# Tuning a nanobody against a Phaseoleae glutaredoxin

The most distinctive residue at this site is a loop phenylalanine, which forms a hydrophobic patch with a leucine from a nearby helix. It belongs to the target, a glutaredoxin domain-containing protein from Phaseoleae. All structures and binding effects here are computed predictions, not experimental findings.

Target sequence: MERITKLASQKAVVIFSKSSCGMSHAIKRLFYEQGVGPAIYELDEDTRGKEMEWALMRLGCNPSVPAVFVGGKFVGSANTVMTLHLNGSLKKMLRDAGALWL

Starting nanobody: DVQLQASGGGSVQAGGSLRLSCVASQNIDSFLTMGWYRQVPGSQRERVALIGSYASEYAGSVEGRFTISRDNAKNSIYLQMNNLKPEDSAVYYCRAVDEGEYWGQGTQVTVSS

This is the structural model for those sequences.
Amino acid sequence: MERITKLASQKAVVIFSKSSCGMSHAIKRLFYEQGVGPAIYELDEDTRGKEMEWALMRLGCNPSVPAVFVGGKFVGSANTVMTLHLNGSLKKMLRDAGALWL
Amino acid sequence: DVQLQASGGGSVQAGGSLRLSCVASQNIDSFLTMGWYRQVPGSQRERVALIGSYASEYAGSVEGRFTISRDNAKNSIYLQMNNLKPEDSAVYYCRAVDEGEYWGQGTQVTVSS
Repeated sequence: MERITKLASQKAVVIFSKSSCGMSHAIKRLFYEQGVGPAIYELDEDTRGKEMEWALMRLGCNPSVPAVFVGGKFVGSANTVMTLHLNGSLKKMLRDAGALWL
Repeated sequence: DVQLQASGGGSVQAGGSLRLSCVASQNIDSFLTMGWYRQVPGSQRERVALIGSYASEYAGSVEGRFTISRDNAKNSIYLQMNNLKPEDSAVYYCRAVDEGEYWGQGTQVTVSS
């Protein structure tokens, strides 16, 4: 959906989440520990949150959150992000997107 | 308009392998996601595998047996299906998503015991 893609392109790392979601918290912490400040959109606190949740589900997200974008491109859910972190790929993706300038 | 051409279906015995291919009419870098879905008559289409620019995700029932991949030079995605089970019998559809949603025509996979 156009709104999701517009929001996802505004920062090097964008996370769609819900404030009630524990896995979203773990993912936010992971990025802060990498030295990255993601843009975070809490769907349960946004008036258009249901529309955005439906767009994420249409994109293929199941569950709809957390959904992580790096460099304007969809990366995956919490499990995917953790796997990429553990195998070292996440750091390279962050560098390529300009989130890690070193 | 975006066109997706799926192929590679067929009949195999349980434990066998098949490889599905999906060729897009445009550069697949432009899509937010691509994936494979399947449908058994009387049911809704279900996600089998999803691929983004960086990683892939799978339905639990196929994880470890199926592998989605992409070849940007050929504008294609693939689904390697190993250790097939009768429960995997379905019509398999390729899907691409940008601001729109596009489906291939489907290819039948039949797994006999």

Numbering runs sequentially along each chain, without an antibody scheme. Initially, binder Thr33 rests on that patch, target Phe74 and Leu59. Binder Arg47 and Arg95 hydrogen-bond to the target backbone at Gly60 and Arg58 respectively, while binder Glu57 bonds to target Ser77 and Thr80. Each mutant is made from, and compared with, the best design so far, called the baseline.

## 1. L32V and L50N

In silico, this mutant's affinity declines relative to the baseline. Leu32 in CDR1 normally lies against target Thr5 and Leu59, and Leu50 in CDR2 against target Gly60. Shortening one and making the other polar may cost hydrophobic contact, but the mutant has no reliable pose and the swaps cannot be separated.

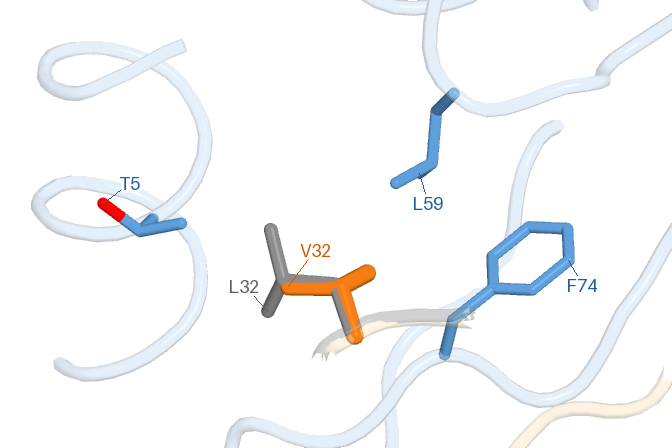
L32V overlaid on the earlier pose near target Thr5, Leu59 and Phe74, with the old side chain gray, the new one orange and target residues blue. Dashes in these pictures mark polar contacts in a single prediction; only those that persist from model to model count as bonds in the text.

## 2. L50K

L50K is predicted to make the nanobody bind worse. Target Gly60 has no side chain, so the binder's leucine rests directly against backbone. Lysine probably pays to bring a charge into that close contact.

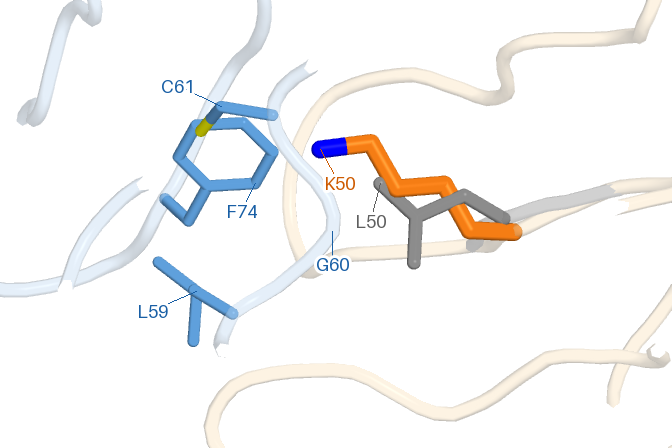
L50K overlaid on the earlier pose, beside target Leu59, Gly60, Cys61 and Phe74.

## 3. T33W and D98Y

The modelled effect of this pair on binding is a reduction. Besides covering the patch, Thr33 in CDR1 hydrogen-bonds to the backbone of target Leu59, whereas Asp98 in CDR3 only grazes target Met1. Tryptophan removes the hydroxyl and adds bulk, though either swap could be responsible.

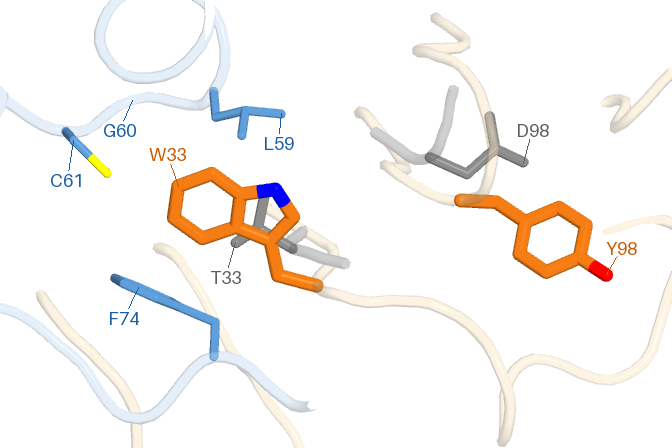
T33W and D98Y, with target Leu59, Gly60, Cys61 and Phe74.

## 4. T33F

Computed affinity falls with T33F. A ring looks attractive beside target Leu59 and Phe74, but it cannot make threonine's hydrogen bond and may not fit the space.

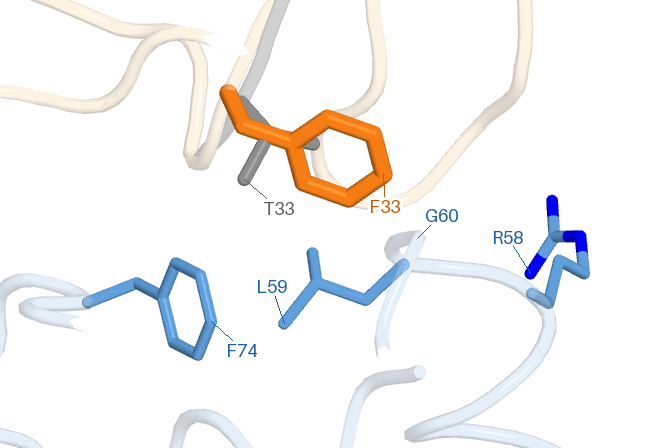
T33F overlaid on the earlier pose, near target Arg58, Leu59, Gly60 and Phe74.

## 5. R95E

R95E is expected to weaken binding. Placing an acid near target Arg58 sounds reasonable, but Arg95 in CDR3 bonds to that residue's backbone. Glutamate cannot replace it as a hydrogen-bond donor, which likely matters more than pairing charges.

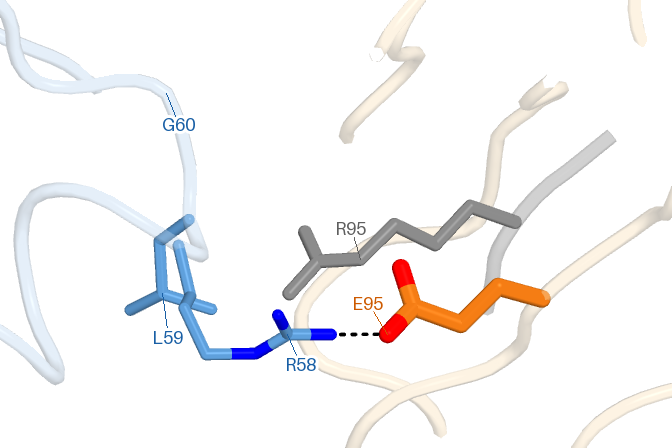
R95E beside target Arg58, Leu59 and Gly60.

## 6. S56T and G100E

Together, these swaps reduce predicted binding. Ser56 in CDR2 only brushes target Thr80, and Gly100 in CDR3 is similarly marginal at target Arg58. Such faint contacts do not explain the loss.

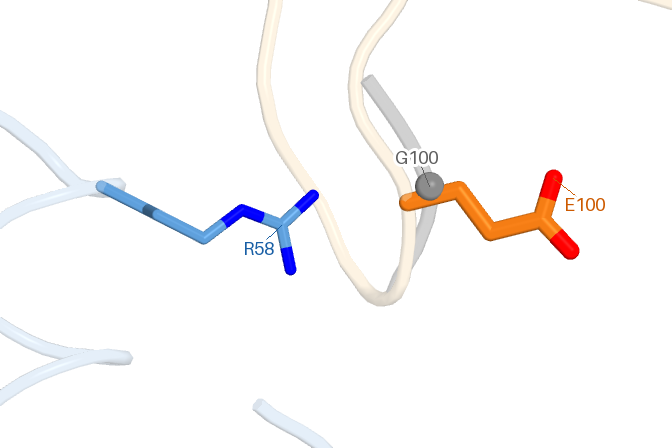
G100E beside target Arg58.

## 7. Y54F and G100R

This mutant's modelled affinity drops below the baseline. Tyr54 in CDR2 lies against target Lys73, Val75 and Met93. Phenylalanine keeps the ring without the hydroxyl, while G100R replaces a flexible glycine with a positive charge near target Arg58. Either could hurt.

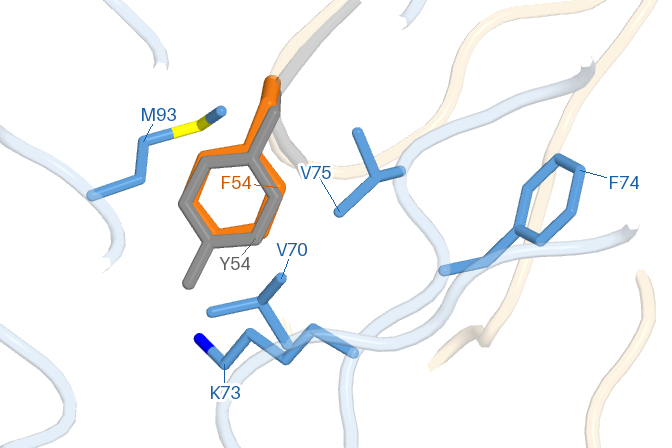
Y54F among target Val70, Lys73, Phe74, Val75 and Met93.

## 8. Y54D

The prediction for Y54D is poorer binding. Short, charged aspartate seems ill suited to covering target Val75 and Met93, even with target Lys73 nearby as a possible partner.

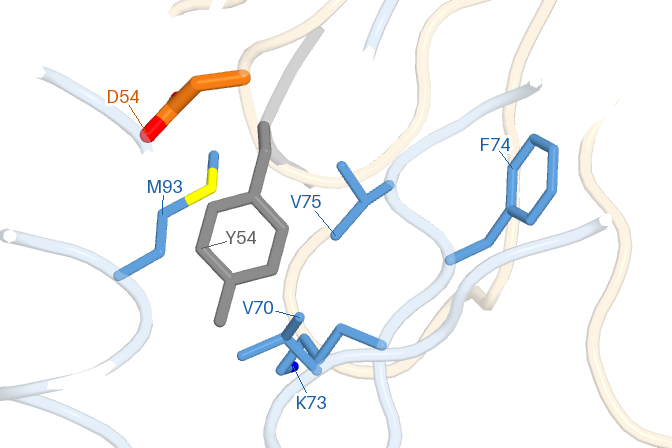
Y54D among target Val70, Lys73, Phe74, Val75 and Met93.

## 9. R95I

The computed effect of R95I is a loss of binding. Isoleucine's side chain cannot bond to the backbone of target Arg58. With acidic and hydrophobic replacements both losing, arginine's long reach and donor groups look important.

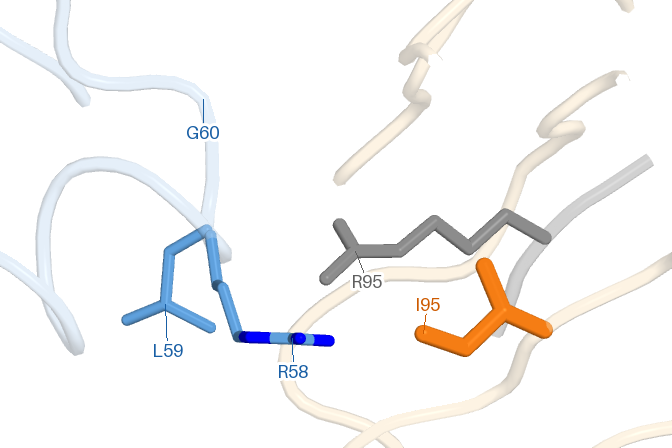
R95I beside target Arg58, Leu59 and Gly60.

## 10. Y54R

In silico, Y54R lowers affinity. Arginine has the length aspartate lacks, but it probably covers target Val75 and Met93 less well than an aromatic ring, and may repel target Lys73.

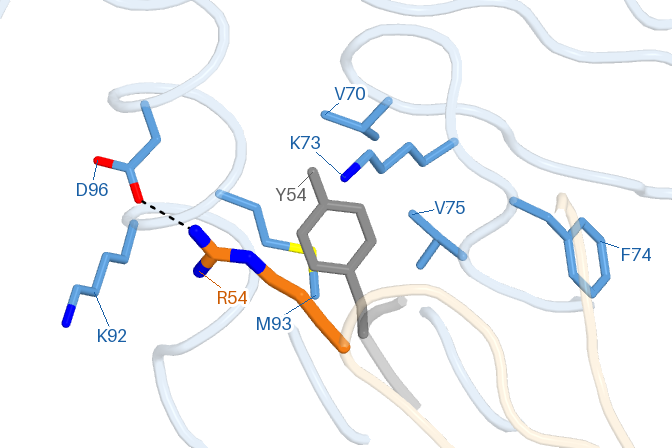
Y54R with target residues including Val70, Lys73, Val75 and Met93.

## 11. G52N

G52N is predicted to make the nanobody bind less well. Gly52 in CDR2 makes only glancing contact with target Phe74. Asparagine's polar amide may suit that hydrophobic neighbourhood poorly, though there is no dependable pose to check.

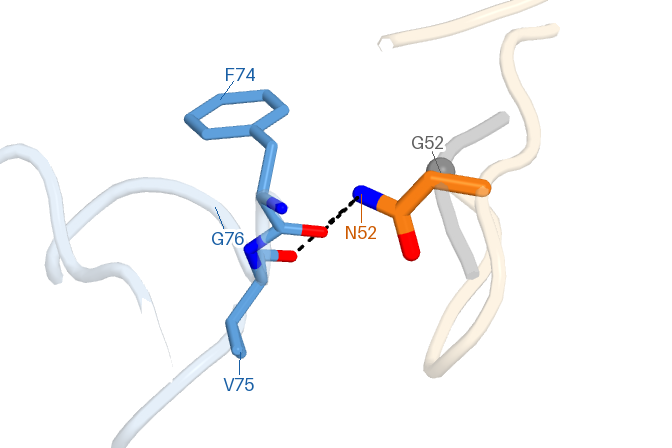
G52N beside target Phe74, Val75 and Gly76.

## 12. E101V

The modelled effect of E101V on binding is an improvement, and this mutant becomes the baseline. The swap removes a negative charge from CDR3, but glutamate and valine alike only skim target Arg58, so the contacts leave the gain unexplained.

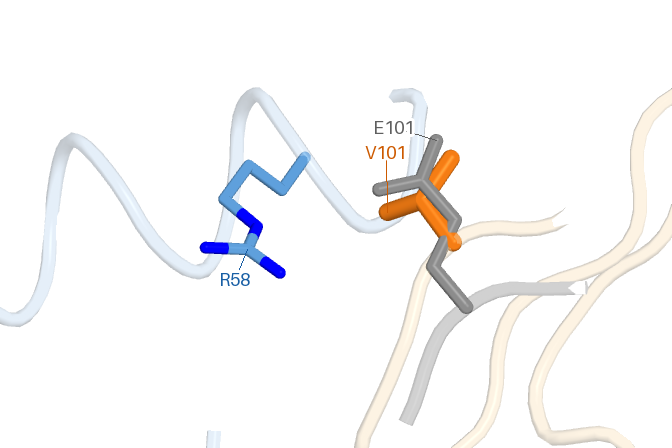
E101V beside target Arg58.

## 13. S53L and Y54K

Computed affinity falls far below the new baseline with this pair. Both original CDR2 residues lean on target Lys73. Losing the ring over target Val75 and Met93 fits the earlier Y54D and Y54R results, but the bulkier leucine may contribute too.

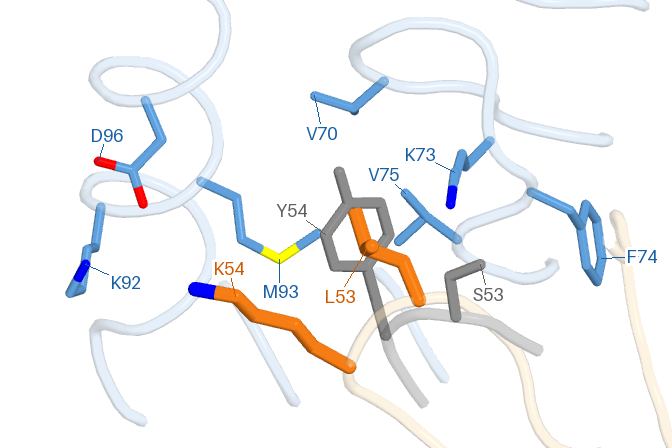
S53L and Y54K with target residues including Lys73, Val75 and Met93.

## 14. L50G

L50G is expected to make binding far worse. Glycine removes the side chain that covers target Gly60 and may loosen the binder's backbone. Alongside L50K, this suggests the position needs nonpolar bulk.

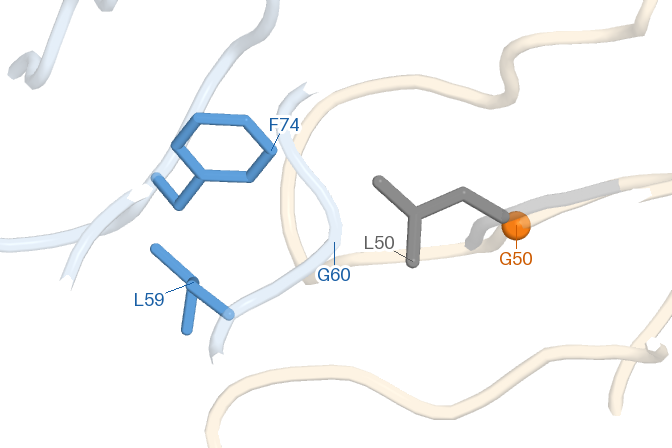
L50G overlaid on the earlier pose, near target Leu59, Gly60 and Phe74.

## 15. T33A

The predicted effect of T33A is a large reduction in binding. Alanine lacks the hydroxyl for the target's Leu59 backbone and offers less surface to target Phe74. Since both smaller and larger replacements lose, threonine's combination of hydrogen bond and compact packing is the likely explanation.

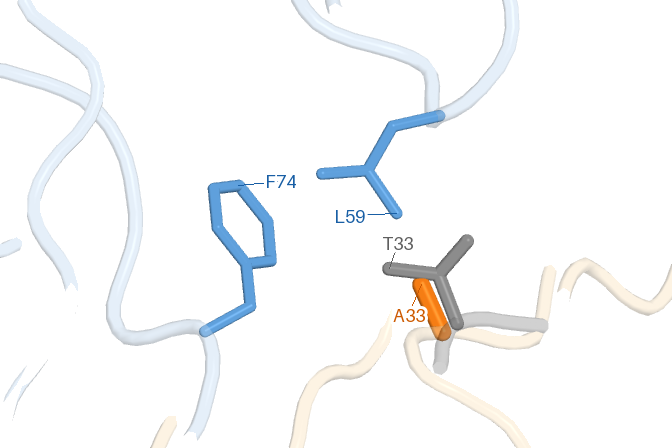
T33A beside target Leu59 and Phe74.

## 16. G52T

In silico, G52T improves affinity greatly, and it joins E101V in the baseline. Where glycine has no consistent contact, Thr52 sits against target Phe74 and Val75 and hydrogen-bonds to the Val75 backbone. Its methyl and hydroxyl apparently match this mixed surface in a way asparagine's longer amide does not.

Elsewhere, binder Tyr54 gains contact with target Val70, and binder Val97 shifts from target Leu59 to Arg58. Binder Leu32 and Leu50 lose their contacts with target Thr5 and Gly60 respectively.

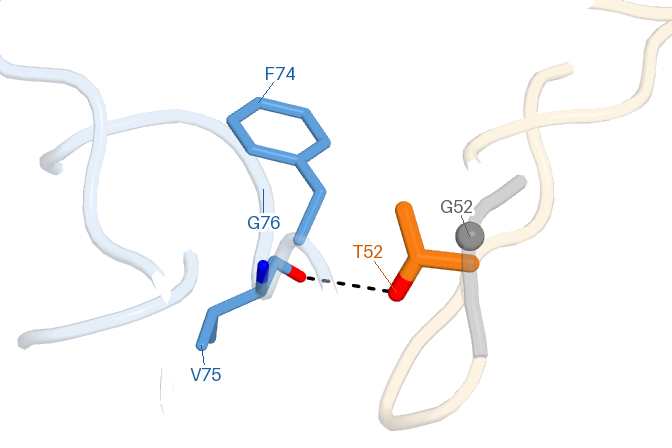
G52T beside target Phe74, Val75 and Gly76.

## 17. L32F and V97Y

These swaps are predicted to make the nanobody bind better, and both are kept. In the baseline, binder Leu32 touches target Met1 and Leu59. Phe32 instead spreads across target Ile4, Thr5, Leu59, Phe69 and Phe74. In CDR3, Tyr97 keeps valine's contact with target Arg58, reaches Leu59 and hydrogen-bonds to the Ala55 backbone.

Binder Glu99 also leaves the like-charged target Glu2 to lie against Arg3 and Ile4, bonding to the latter's backbone. Broader hydrophobic coverage and less repulsion plausibly both help, but neither swap can be credited alone.

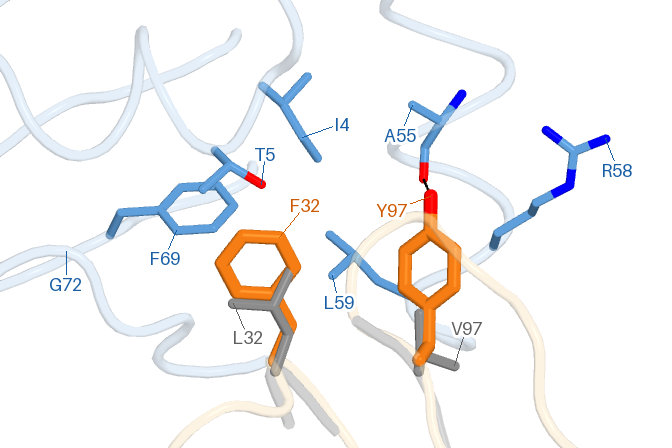
L32F and V97Y with target residues including Ile4, Thr5, Ala55, Arg58, Leu59 and Phe69.

## What this target wants from a binder

The best design overall carries L32F, G52T, V97Y and E101V. It is predicted to bind far better than the starting nanobody, with a confidently modelled interface.

Final nanobody: DVQLQASGGGSVQAGGSLRLSCVASQNIDSFFTMGWYRQVPGSQRERVALITSYASEYAGSVEGRFTISRDNAKNSIYLQMNNLKPEDSAVYYCRAYDEGVYWGQGTQVTVSS

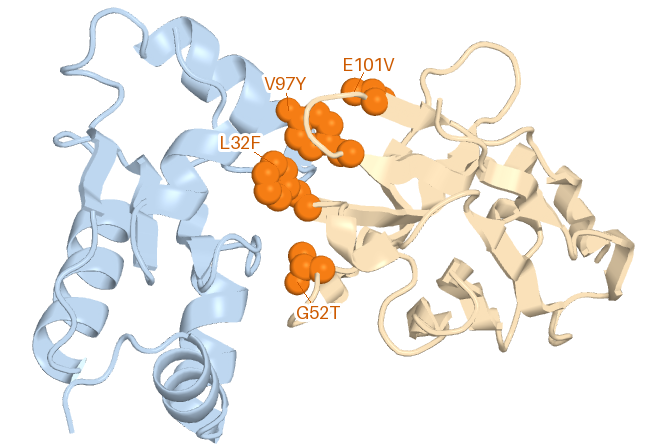
The final complex, with the target pale blue, the binder pale orange and the changed side chains as orange spheres.

The predictions favor covering the hydrophobic surface around target Leu59, Phe74 and Val75 while hydrogen-bonding to the adjacent backbone. Threonines at binder positions 33 and 52 do both jobs. Around them, the favored binder has aromatic rings at 32 and 97, supported only as a pair, and leucine at 50, which again meets target Gly60 in the final model. Binder Tyr54 covers target Val75 and Met93 and now bonds to the Val70 backbone.

Among the binder's charged residues, the predictions favor keeping Arg95 as a donor to the target backbone. Arg47 and Glu57 retain their original bonds, and Glu99 forms a salt bridge with target Arg3, though no mutant tests these three. Valine is preferred to glutamate at binder position 101 for reasons the contacts do not show.

On the binder, the predictions argue against enlarging or shrinking Thr33, putting charge at 50 or 54, stripping the side chain from 50, or placing asparagine at 52. Before pairing a charge with a target arginine or lysine, check whether the existing contact relies on backbone bonding or nonpolar packing instead.